# Side-chain swaps in a nanobody against an SRPBCC family protein

This site on an SRPBCC family protein from Pseudomonadota poses a mixed chemical problem. Glycine-rich turns expose polar backbone beside a patch of leucine, isoleucine and alanine, so a binder has to cover greasy surface without stranding hydrogen-bonding groups.

Target sequence: MAKVKMSTPLPVPADQVWKLIGGFNALPDWHPAVQKSELADGGRVRRLQLLGGASLVERMESFDDNDHVYTYSIEKGALPVANYKSTVRVRQDEGKEGCVVEWSGDFVPAGVPENDAVATMQGIYQAGLDNLRKLFNV

Starting nanobody: QVQLQESGGGLVQPGGSLRLSCAASGSSFSALVLGWYRQAPGKQRELVAAIDTNGDTNYADSVKGRFTISRDNAKNTVYLQMNSLKPEDTAVYYCTAFDFAPFRQYWGQGTQVTVSS

A model of the two together, with the target as the first chain:
């Protein structure tokens, strides 16, 4: 079981960041790899169109709007991983104006060596976190 | 770095077939998403087909049932079998590879496909 956990601080309140990233259908608004997202199954599934032409289908496993966190899994994937479970969270820095966005995943490599699967997930998480810093002028 | 080289384009009559090949050089071929895009004169480049790291495919509606993408990881090669060709399939076809680490899309030089009686 491989694990990737990445984070970035942002100099804005957690609520402000959550407005952008907390919707399960919001990936095209902030992640550069995602061209389109459509909800299915009552909003519990997102069907994604990725750069390069691949499709990815993900299922929400838990959602907490007050704590700014959701978890999800891959139902049908473009990615070289299996048993994938991921968490997106925005944590308010206590007593401060800023927050920390955290993105983590647990998975088994599929069809590739472990270091390639880890590098793939690191690249995806890094691209999203870098773009968030850009969108919030960091 | 990934370098891509297409082959197999040419002139074909309507209803005919062609098979495009794209040889990739560089490391980590099996971790790439591979695809074919096309661009007709005066039009925007459009996705034709993609095949992911798991072998799952995605096709433009205009080519479903007629075109088949496949990959051979042992030969670092992606293919596009194009059957039942129509004049509207005339375009330059580009092989692509998308890598998540580094986050980058690579393009071949293109190969011309012309469908004309």
């Amino acid at each position: 079981m491989a694990k990737v956990k990445m984070s970035t601080p942002l100099p804005v309140p957690a609520d402000q960041v959550w407005k952008l990233i907390g919707g399960f259908n919001a990936l095209p608004d902030w992640h550069p790899a995602v061209q389109k997202s459509e909800l299915a199954d009552g909003g519990r599934v997102r069907r994604l169109q990725l750069l390069g032409g691949a499709s990815l289908v993900e299922r929400m496993e838990s959602f907490d709007d007050n704590d700014h966190v959701y978890t999800y899994s891959i139902e049908k994937g473009a990615l070289p991983v299996a048993n994938y479970k991921s968490t997106v969270r925005v944590r308010q820095d206590e007593g401060k104006e800023g927050c920390v966005v955290e993105w983590s995943g647990d998975f088994v490599p599929a069809g590739v060596p472990e270091n390639d699967a880890v590098a793939t997930m690191q690249g995806i998480y890094q691209a999203g976190l870098d773009n968030l810093r850009k969108l919030f002028n960091v | 770095q990934v370098q891509l080289q297409e082959s197999g384009g040419g002139l074909v009559q309507p209803g005919g077939s062609l098979r495009l090949s794209c040889a990739a050089s560089g490391s980590s071929f099996s971790a790439l998403v591979l695809g074919w895009y096309r661009q007709a004169p005066g039009k925007q480049r459009e996705l034709v087909a993609a095949i992911d790291t798991n072998g799952d495919t995605n096709y433009a509606d205009s080519v479903k049932g007629r075109f088949t993408i496949s990959r051979d990881n042992a030969k670092n090669t992606v293919y596009l079998q194009m059957n039942s060709l129509k004049p509207e399939d005339t375009a330059v076809y580009y092989c692509t590879a998308f890598d998540f680490a580094p986050f980058r899309q690579y393009w071949g030089q293109g190969t011309q496909v012309t469908v004309s009686s």

All structures and binding effects here are computed, not measured. Numbering runs sequentially along each chain and follows no antibody scheme.

Initially, the binder's CDR2 hydrogen-bonds to the exposed backbone while CDR3 covers the greasy patch. Each candidate is made from the working design, meaning the best so far, and compared with it.

## F100H

Binder Phe100, in CDR3, rests against target Leu79, Thr120 and Ile124. After F100H, the binder is predicted to hold on far more loosely.

His100 loses Leu79. Elsewhere, binder Val33 leaves target Ala54, and hydrogen bonds to target Ala78 and Ser55 disappear. The smaller, more polar ring probably suits this greasy patch poorly.

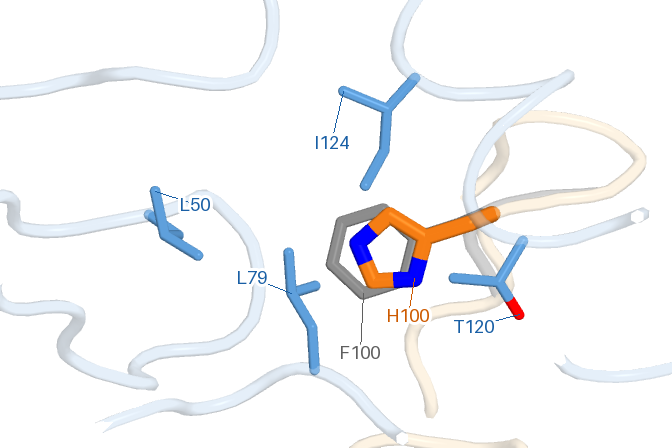
F100H beside target Leu79, Thr120 and Ile124, with the old side chain gray, the new one orange and the target blue. These views use one predicted model apiece and draw its polar contacts as dashes; some don't hold up in repeat predictions, and the text doesn't count them.

## S30G, D56P, N58G and F100M

Besides Phe100, this candidate changes binder Asn58, which hydrogen-bonds to target Gly53 and Ser55, and the peripheral Ser30 and Asp56. Binding is expected to decrease sharply.

No reliable complex emerges. Losing the amide or the aromatic ring could matter, but the four effects cannot be separated.

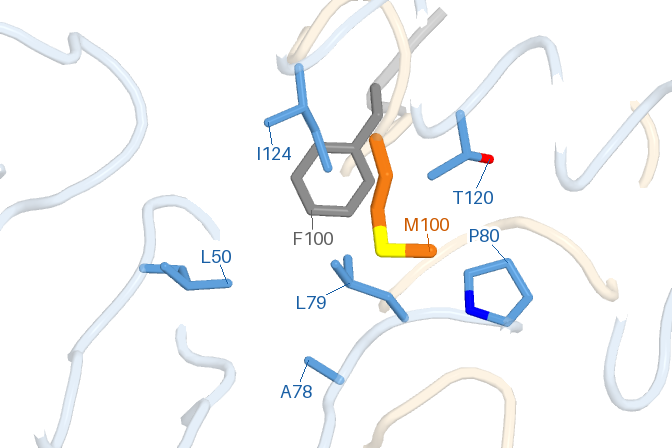
F100M laid onto the earlier design's pose, near target Leu79, Thr120 and Ile124.

## F100V

Valine replaces the binder ring that meets target Leu79, Thr120 and Ile124. Affinity will probably fall steeply.

The binder cannot be placed with confidence. Valine is hydrophobic but likely too short to span the patch.

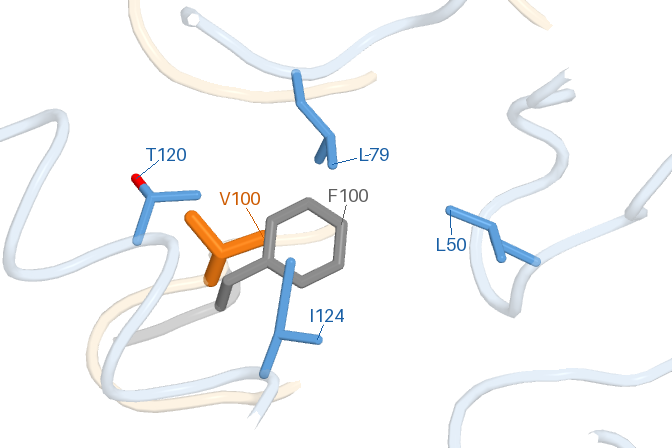
F100V with target Leu50, Leu79, Thr120 and Ile124.

## A50F

Binder Ala50, in CDR2, sits against target Gly53. Versus the working design, A50F is modelled as much weaker.

There is no dependable pose to inspect, though a phenyl ring plausibly overcrowds a space that fits a methyl group.

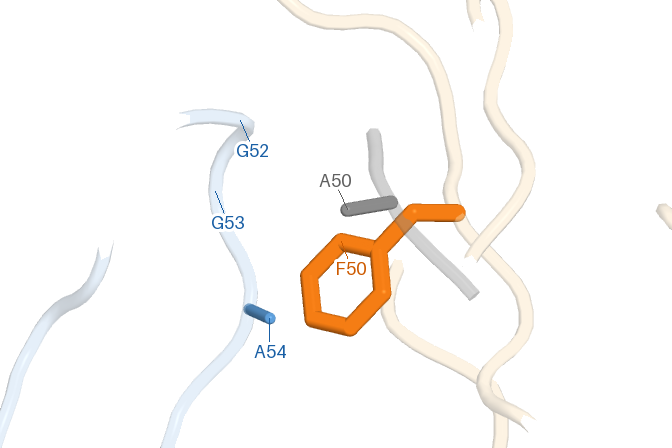
A50F with target Gly52, Gly53 and Ala54.

## N54V, F98Y, F100Y and A101D

Binder Asn54 hydrogen-bonds to the backbone of target Gly77 and Leu79. In CDR3, Phe98 covers target Leu51 and Gly52, Phe100 occupies its patch, and Ala101 meets target Ala119. Predicted binding after these swaps is far weaker.

The three new CDR3 residues keep those partners, but Val54 loses both hydrogen bonds, and binder Phe103 leaves target Leu51. The missing bonds are a reasonable suspect, though not an isolated one.

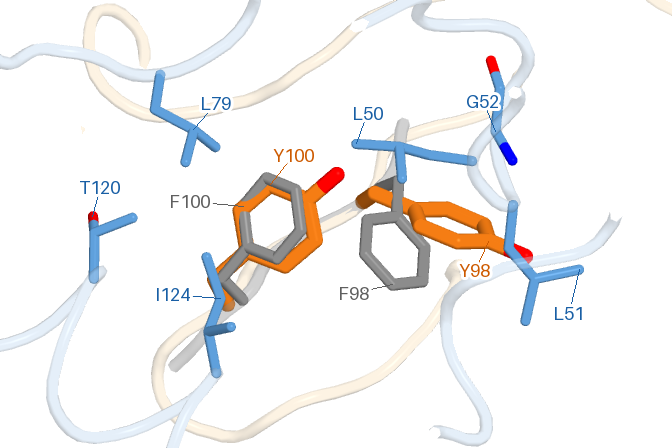
F100Y and F98Y with target Leu51, Gly52, Leu79, Thr120 and Ile124.

## F98Y

Here only binder Phe98, over target Leu51 and Gly52, changes. The computed verdict is unfavorable.

Tyr98 keeps both contacts, yet binder Phe103 again loses target Leu51. The added hydroxyl may disturb neighboring packing or be costly to bury.

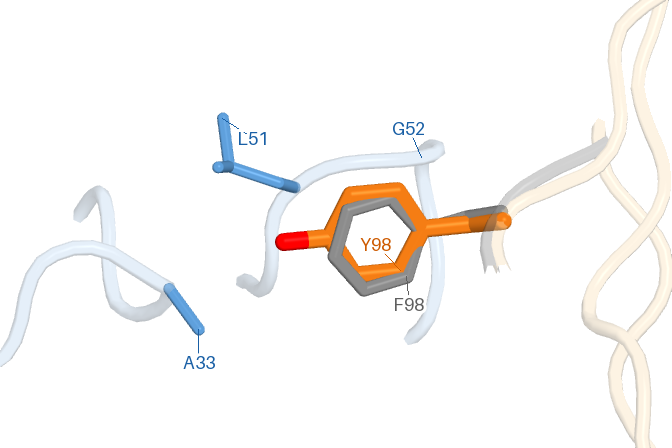
F98Y with target Ala33, Leu51 and Gly52.

## V33P, F100I, A101G and F103E

Binder Val33 touches target Ala54, and binder Phe103 contacts target Pro32, Ala33, Leu51 and Ala127. With these swapped alongside Phe100 and Ala101, the predicted grip is far looser.

No convincing arrangement is found. Charge on a nonpolar patch and altered loop shapes are both possible causes.

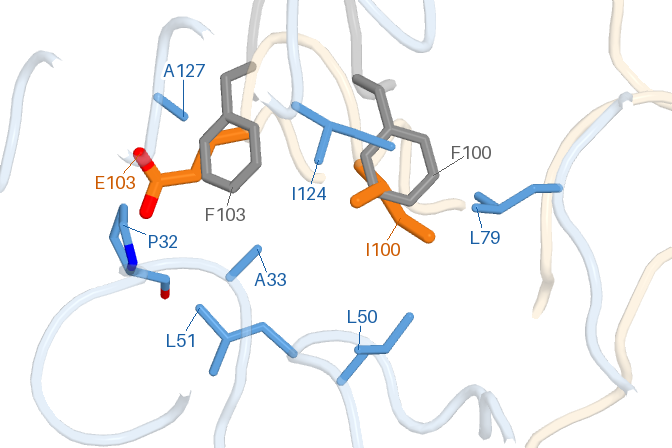
F103E and F100I with target Pro32, Ala33, Leu79, Ile124 and Ala127.

## N54L, D56Y, F98H and F100L

This candidate replaces the binder's backbone-bonding Asn54, two of its packing rings, and Asp56, which grazes target Lys76 and Gly77. Binding is expected to drop greatly.

The complex is too uncertain to read. Leu54 cannot make side-chain hydrogen bonds, but any of the swaps might contribute.

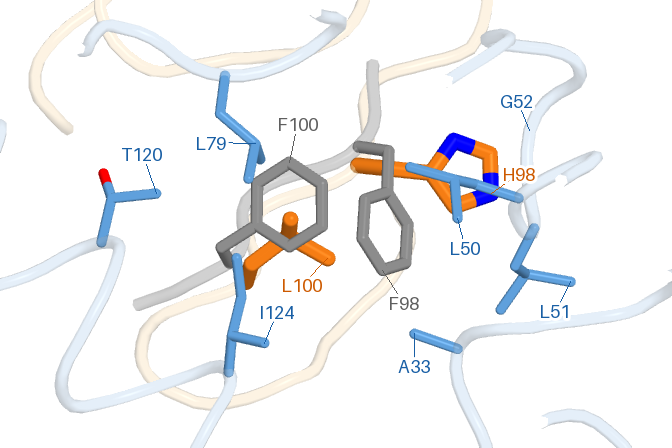
F100L and F98H with target Leu51, Gly52, Leu79 and Ile124.

## A31K

Binder Ala31, in CDR1, just brushes target Val112. With A31K, affinity will probably stay put, and the swap is not kept.

Lys31 lies against target Asp116 without forming a salt bridge, while binder Asn58 loses its bond to target Ser55. Gain and loss may cancel.

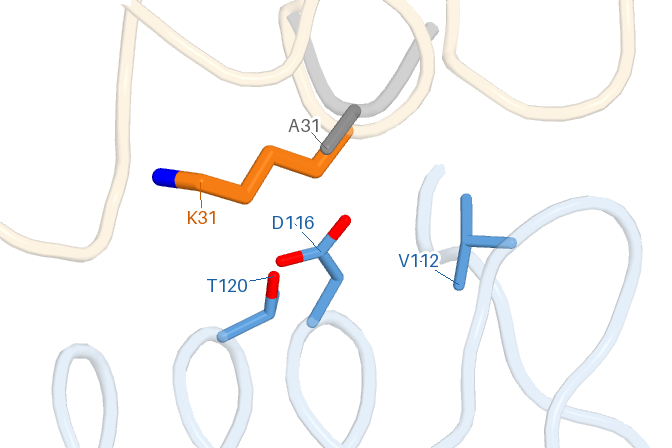
A31K with target Val112, Asp116 and Thr120.

## A50G

This swap removes the binder methyl group facing target Gly53. Against the working design, it is predicted to be much weaker.

Gly50 hardly reaches Gly53. Binder Phe103 gains target Ile124, but binder Asn54 loses both backbone bonds and Asn58 its bond to target Ser55. Together with A50F, this suggests that alanine is a well-sized spacer for seating CDR2.

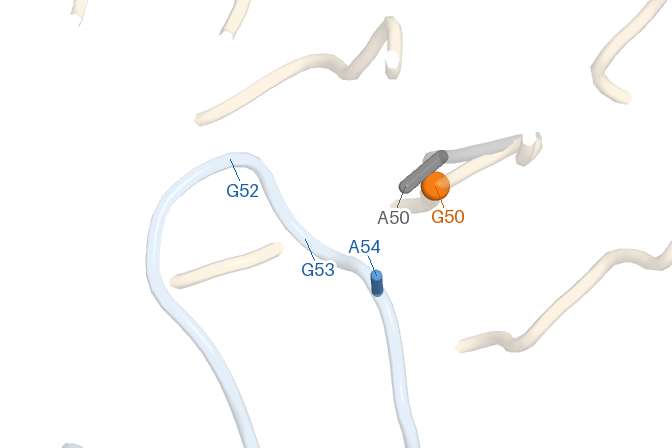
A50G with target Gly52, Gly53 and Ala54.

## S30R

Binder Ser30, in CDR1, skims target Gly111 and Val112. Modelled binding after S30R is stronger, so it enters the working design.

Arg30 skims the same residues, and the contacts do not explain the gain.

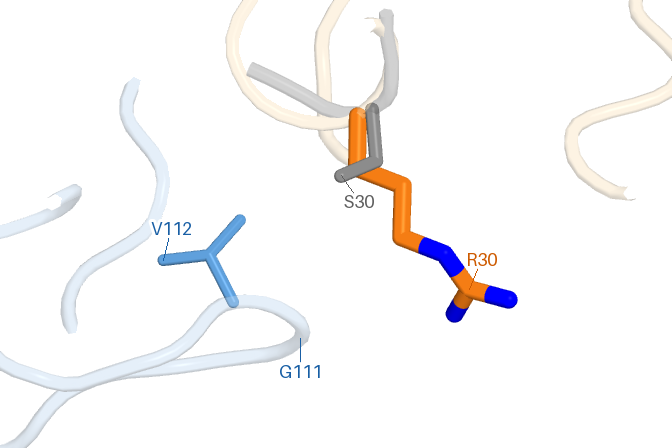
S30R with target Gly111 and Val112.

## F103M

Binder Phe103 now rests on target Pro32, Ala33 and Ala127. For F103M, the predicted verdict is favorable, and the swap is carried forward.

Met103 trades target Pro32 for Ile124, and binder Phe100 gains target Leu50. A flexible nonpolar chain may settle against the helix more easily than a rigid ring.

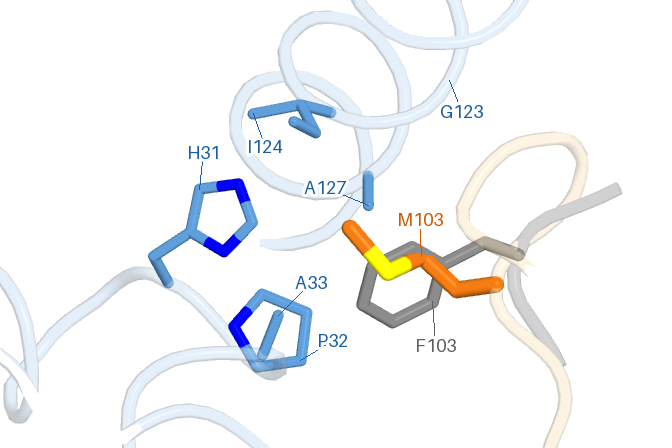
F103M with target Pro32, Ala33, Ile124 and Ala127.

## T53D, D56E, F98W and A101P

Binder Thr53 bonds to the backbone of target Ala78 and touches Pro80. It changes along with the binder's peripheral Asp56 and its packing residues Phe98 and Ala101. The binder is predicted to hold on far more loosely.

No trustworthy pose results. Charge near target backbone, extra bulk and a constrained CDR3 could each contribute.

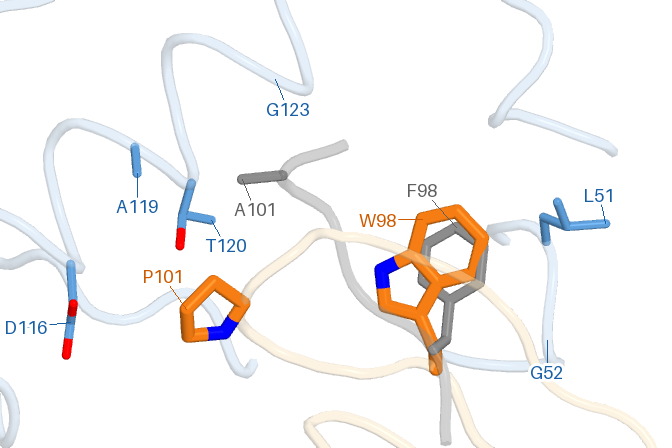
F98W and A101P with target Leu51, Gly52 and Ala119.

## S28G

Binder Ser28, in CDR1, currently hydrogen-bonds to target Asp116. With S28G, binding is expected to stay level, and serine is retained.

Gly28 gives up the bond, which perhaps adds little because water competes for it.

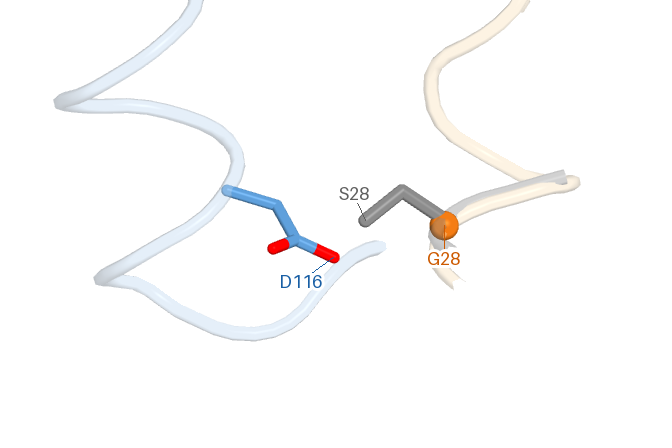
S28G with target Asp116.

## A31V, V33H, F98I and F100Y

In CDR1, Ala31 grazes target Val112 and Thr120, and Val33 meets target Ala54. In CDR3, Phe98 covers target Leu51 and Gly52, and Phe100 spans target Leu50, Leu79, Thr120 and Ile124. Affinity will probably increase, and all four swaps are kept.

Val31 nestles against target Val112 and Asp116. His33 keeps Ala54 and adds packing and a backbone hydrogen bond with target Ala78. Ile98 preserves its position's contacts, while Tyr100 retains only Thr120 and Ile124.

Elsewhere, binder Asp56 forms a salt bridge with target Lys76, binder Gln105 reaches target Leu51, and Met103 trades target Ile124 for Pro32. The broader interface may explain the gain, but no single swap can be credited.

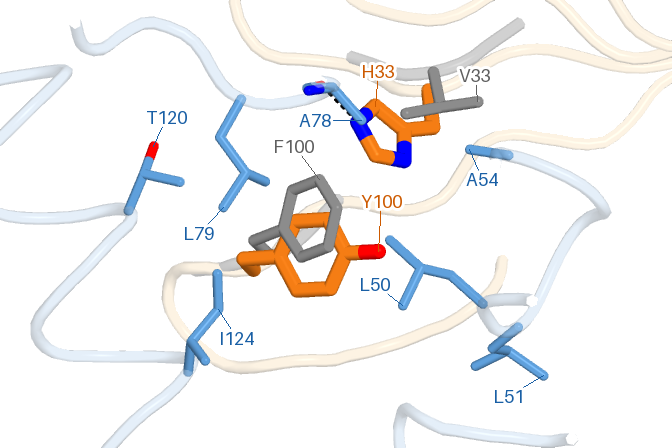
F100Y and V33H with target Ala54, Ala78, Thr120 and Ile124.

## V31F

Binder Val31 contacts target Val112 and Asp116. Compared with the working design, V31F is computed to be much weaker.

Phe31 keeps both partners, but binder Ser28 loses its bond to Asp116 and binder Thr53 leaves target Pro80. Since lysine is tolerated here in an earlier background, rigid bulk seems a likelier problem than length.

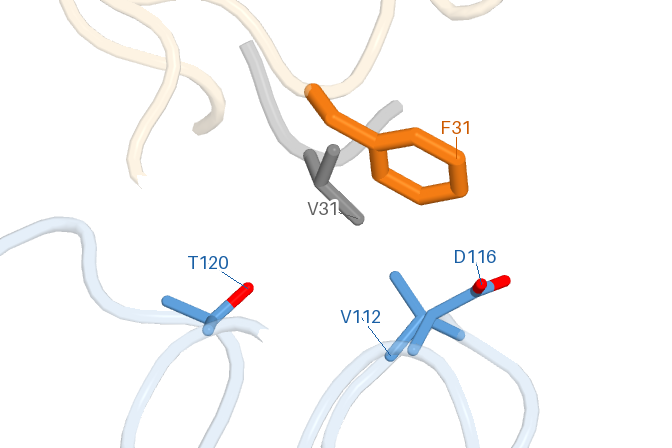
V31F with target Val112, Asp116 and Thr120.

## T53W, N58R, Y100E and A101S

Binder Thr53 and Asn58 supply hydrogen bonds to target Ala78, Gly53 and Ser55, while Tyr100 and Ala101 lie along the target helix. Predicted binding after these swaps is far weaker.

The binder has no credible placement. Crowding in CDR2 and a carboxylate beside target Ile124 are plausible causes.

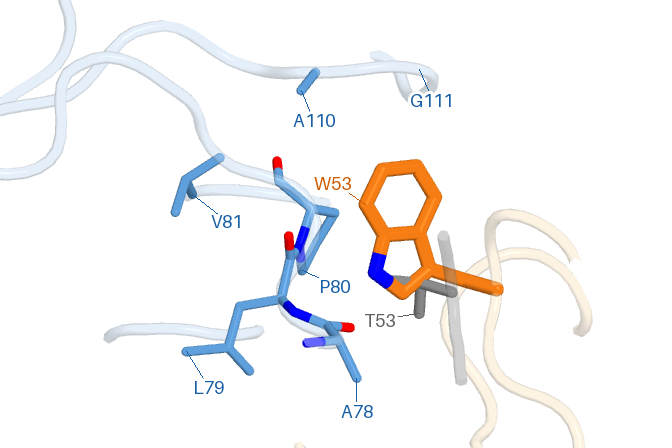
T53W with target Ala78, Leu79 and Pro80.

## The design with S30R, A31V, V33H, F98I, F100Y and F103M

The best design overall carries these six swaps. It is predicted to bind far better than the start, with a confidently modelled interface.

Final sequence: QVQLQESGGGLVQPGGSLRLSCAASGSSFRVLHLGWYRQAPGKQRELVAAIDTNGDTNYADSVKGRFTISRDNAKNTVYLQMNSLKPEDTAVYYCTAIDYAPMRQYWGQGTQVTVSS

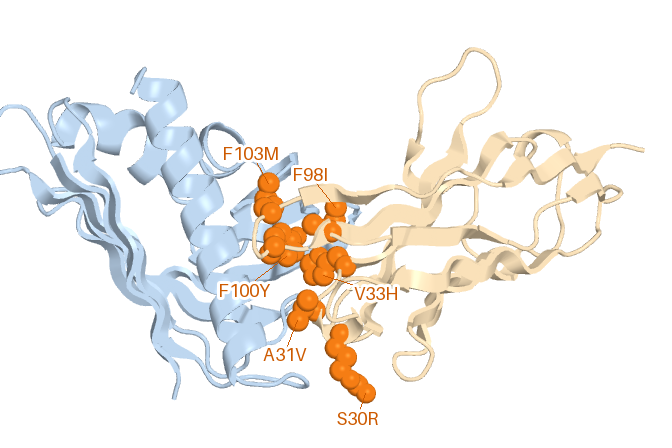
The final complex, with the target pale blue, the binder pale orange and the changed side chains as orange spheres.

## What this target wants

The predictions favor compact polar side chains facing the target's exposed backbone: binder Thr53, Asn54 and Asn58, joined by His33, with Asp56 pairing with target Lys76. At binder position 50, they prefer alanine to both glycine and phenylalanine.

In CDR3 they favor an aromatic, largely nonpolar residue at 100 against target Thr120 and Ile124, a nonpolar one at 98 over target Leu51, and flexible methionine at 103. In CDR1 they favor arginine at 30 and modest bulk at 31. Val31, His33, Ile98 and Tyr100 are supported only as a set.

They argue against histidine or valine at binder position 100, tyrosine at 98 and phenylalanine at 31. Less directly, since the evidence comes from combined swaps, they discourage replacing CDR2's hydrogen-bonding residues or putting acidic side chains on the greasy patch.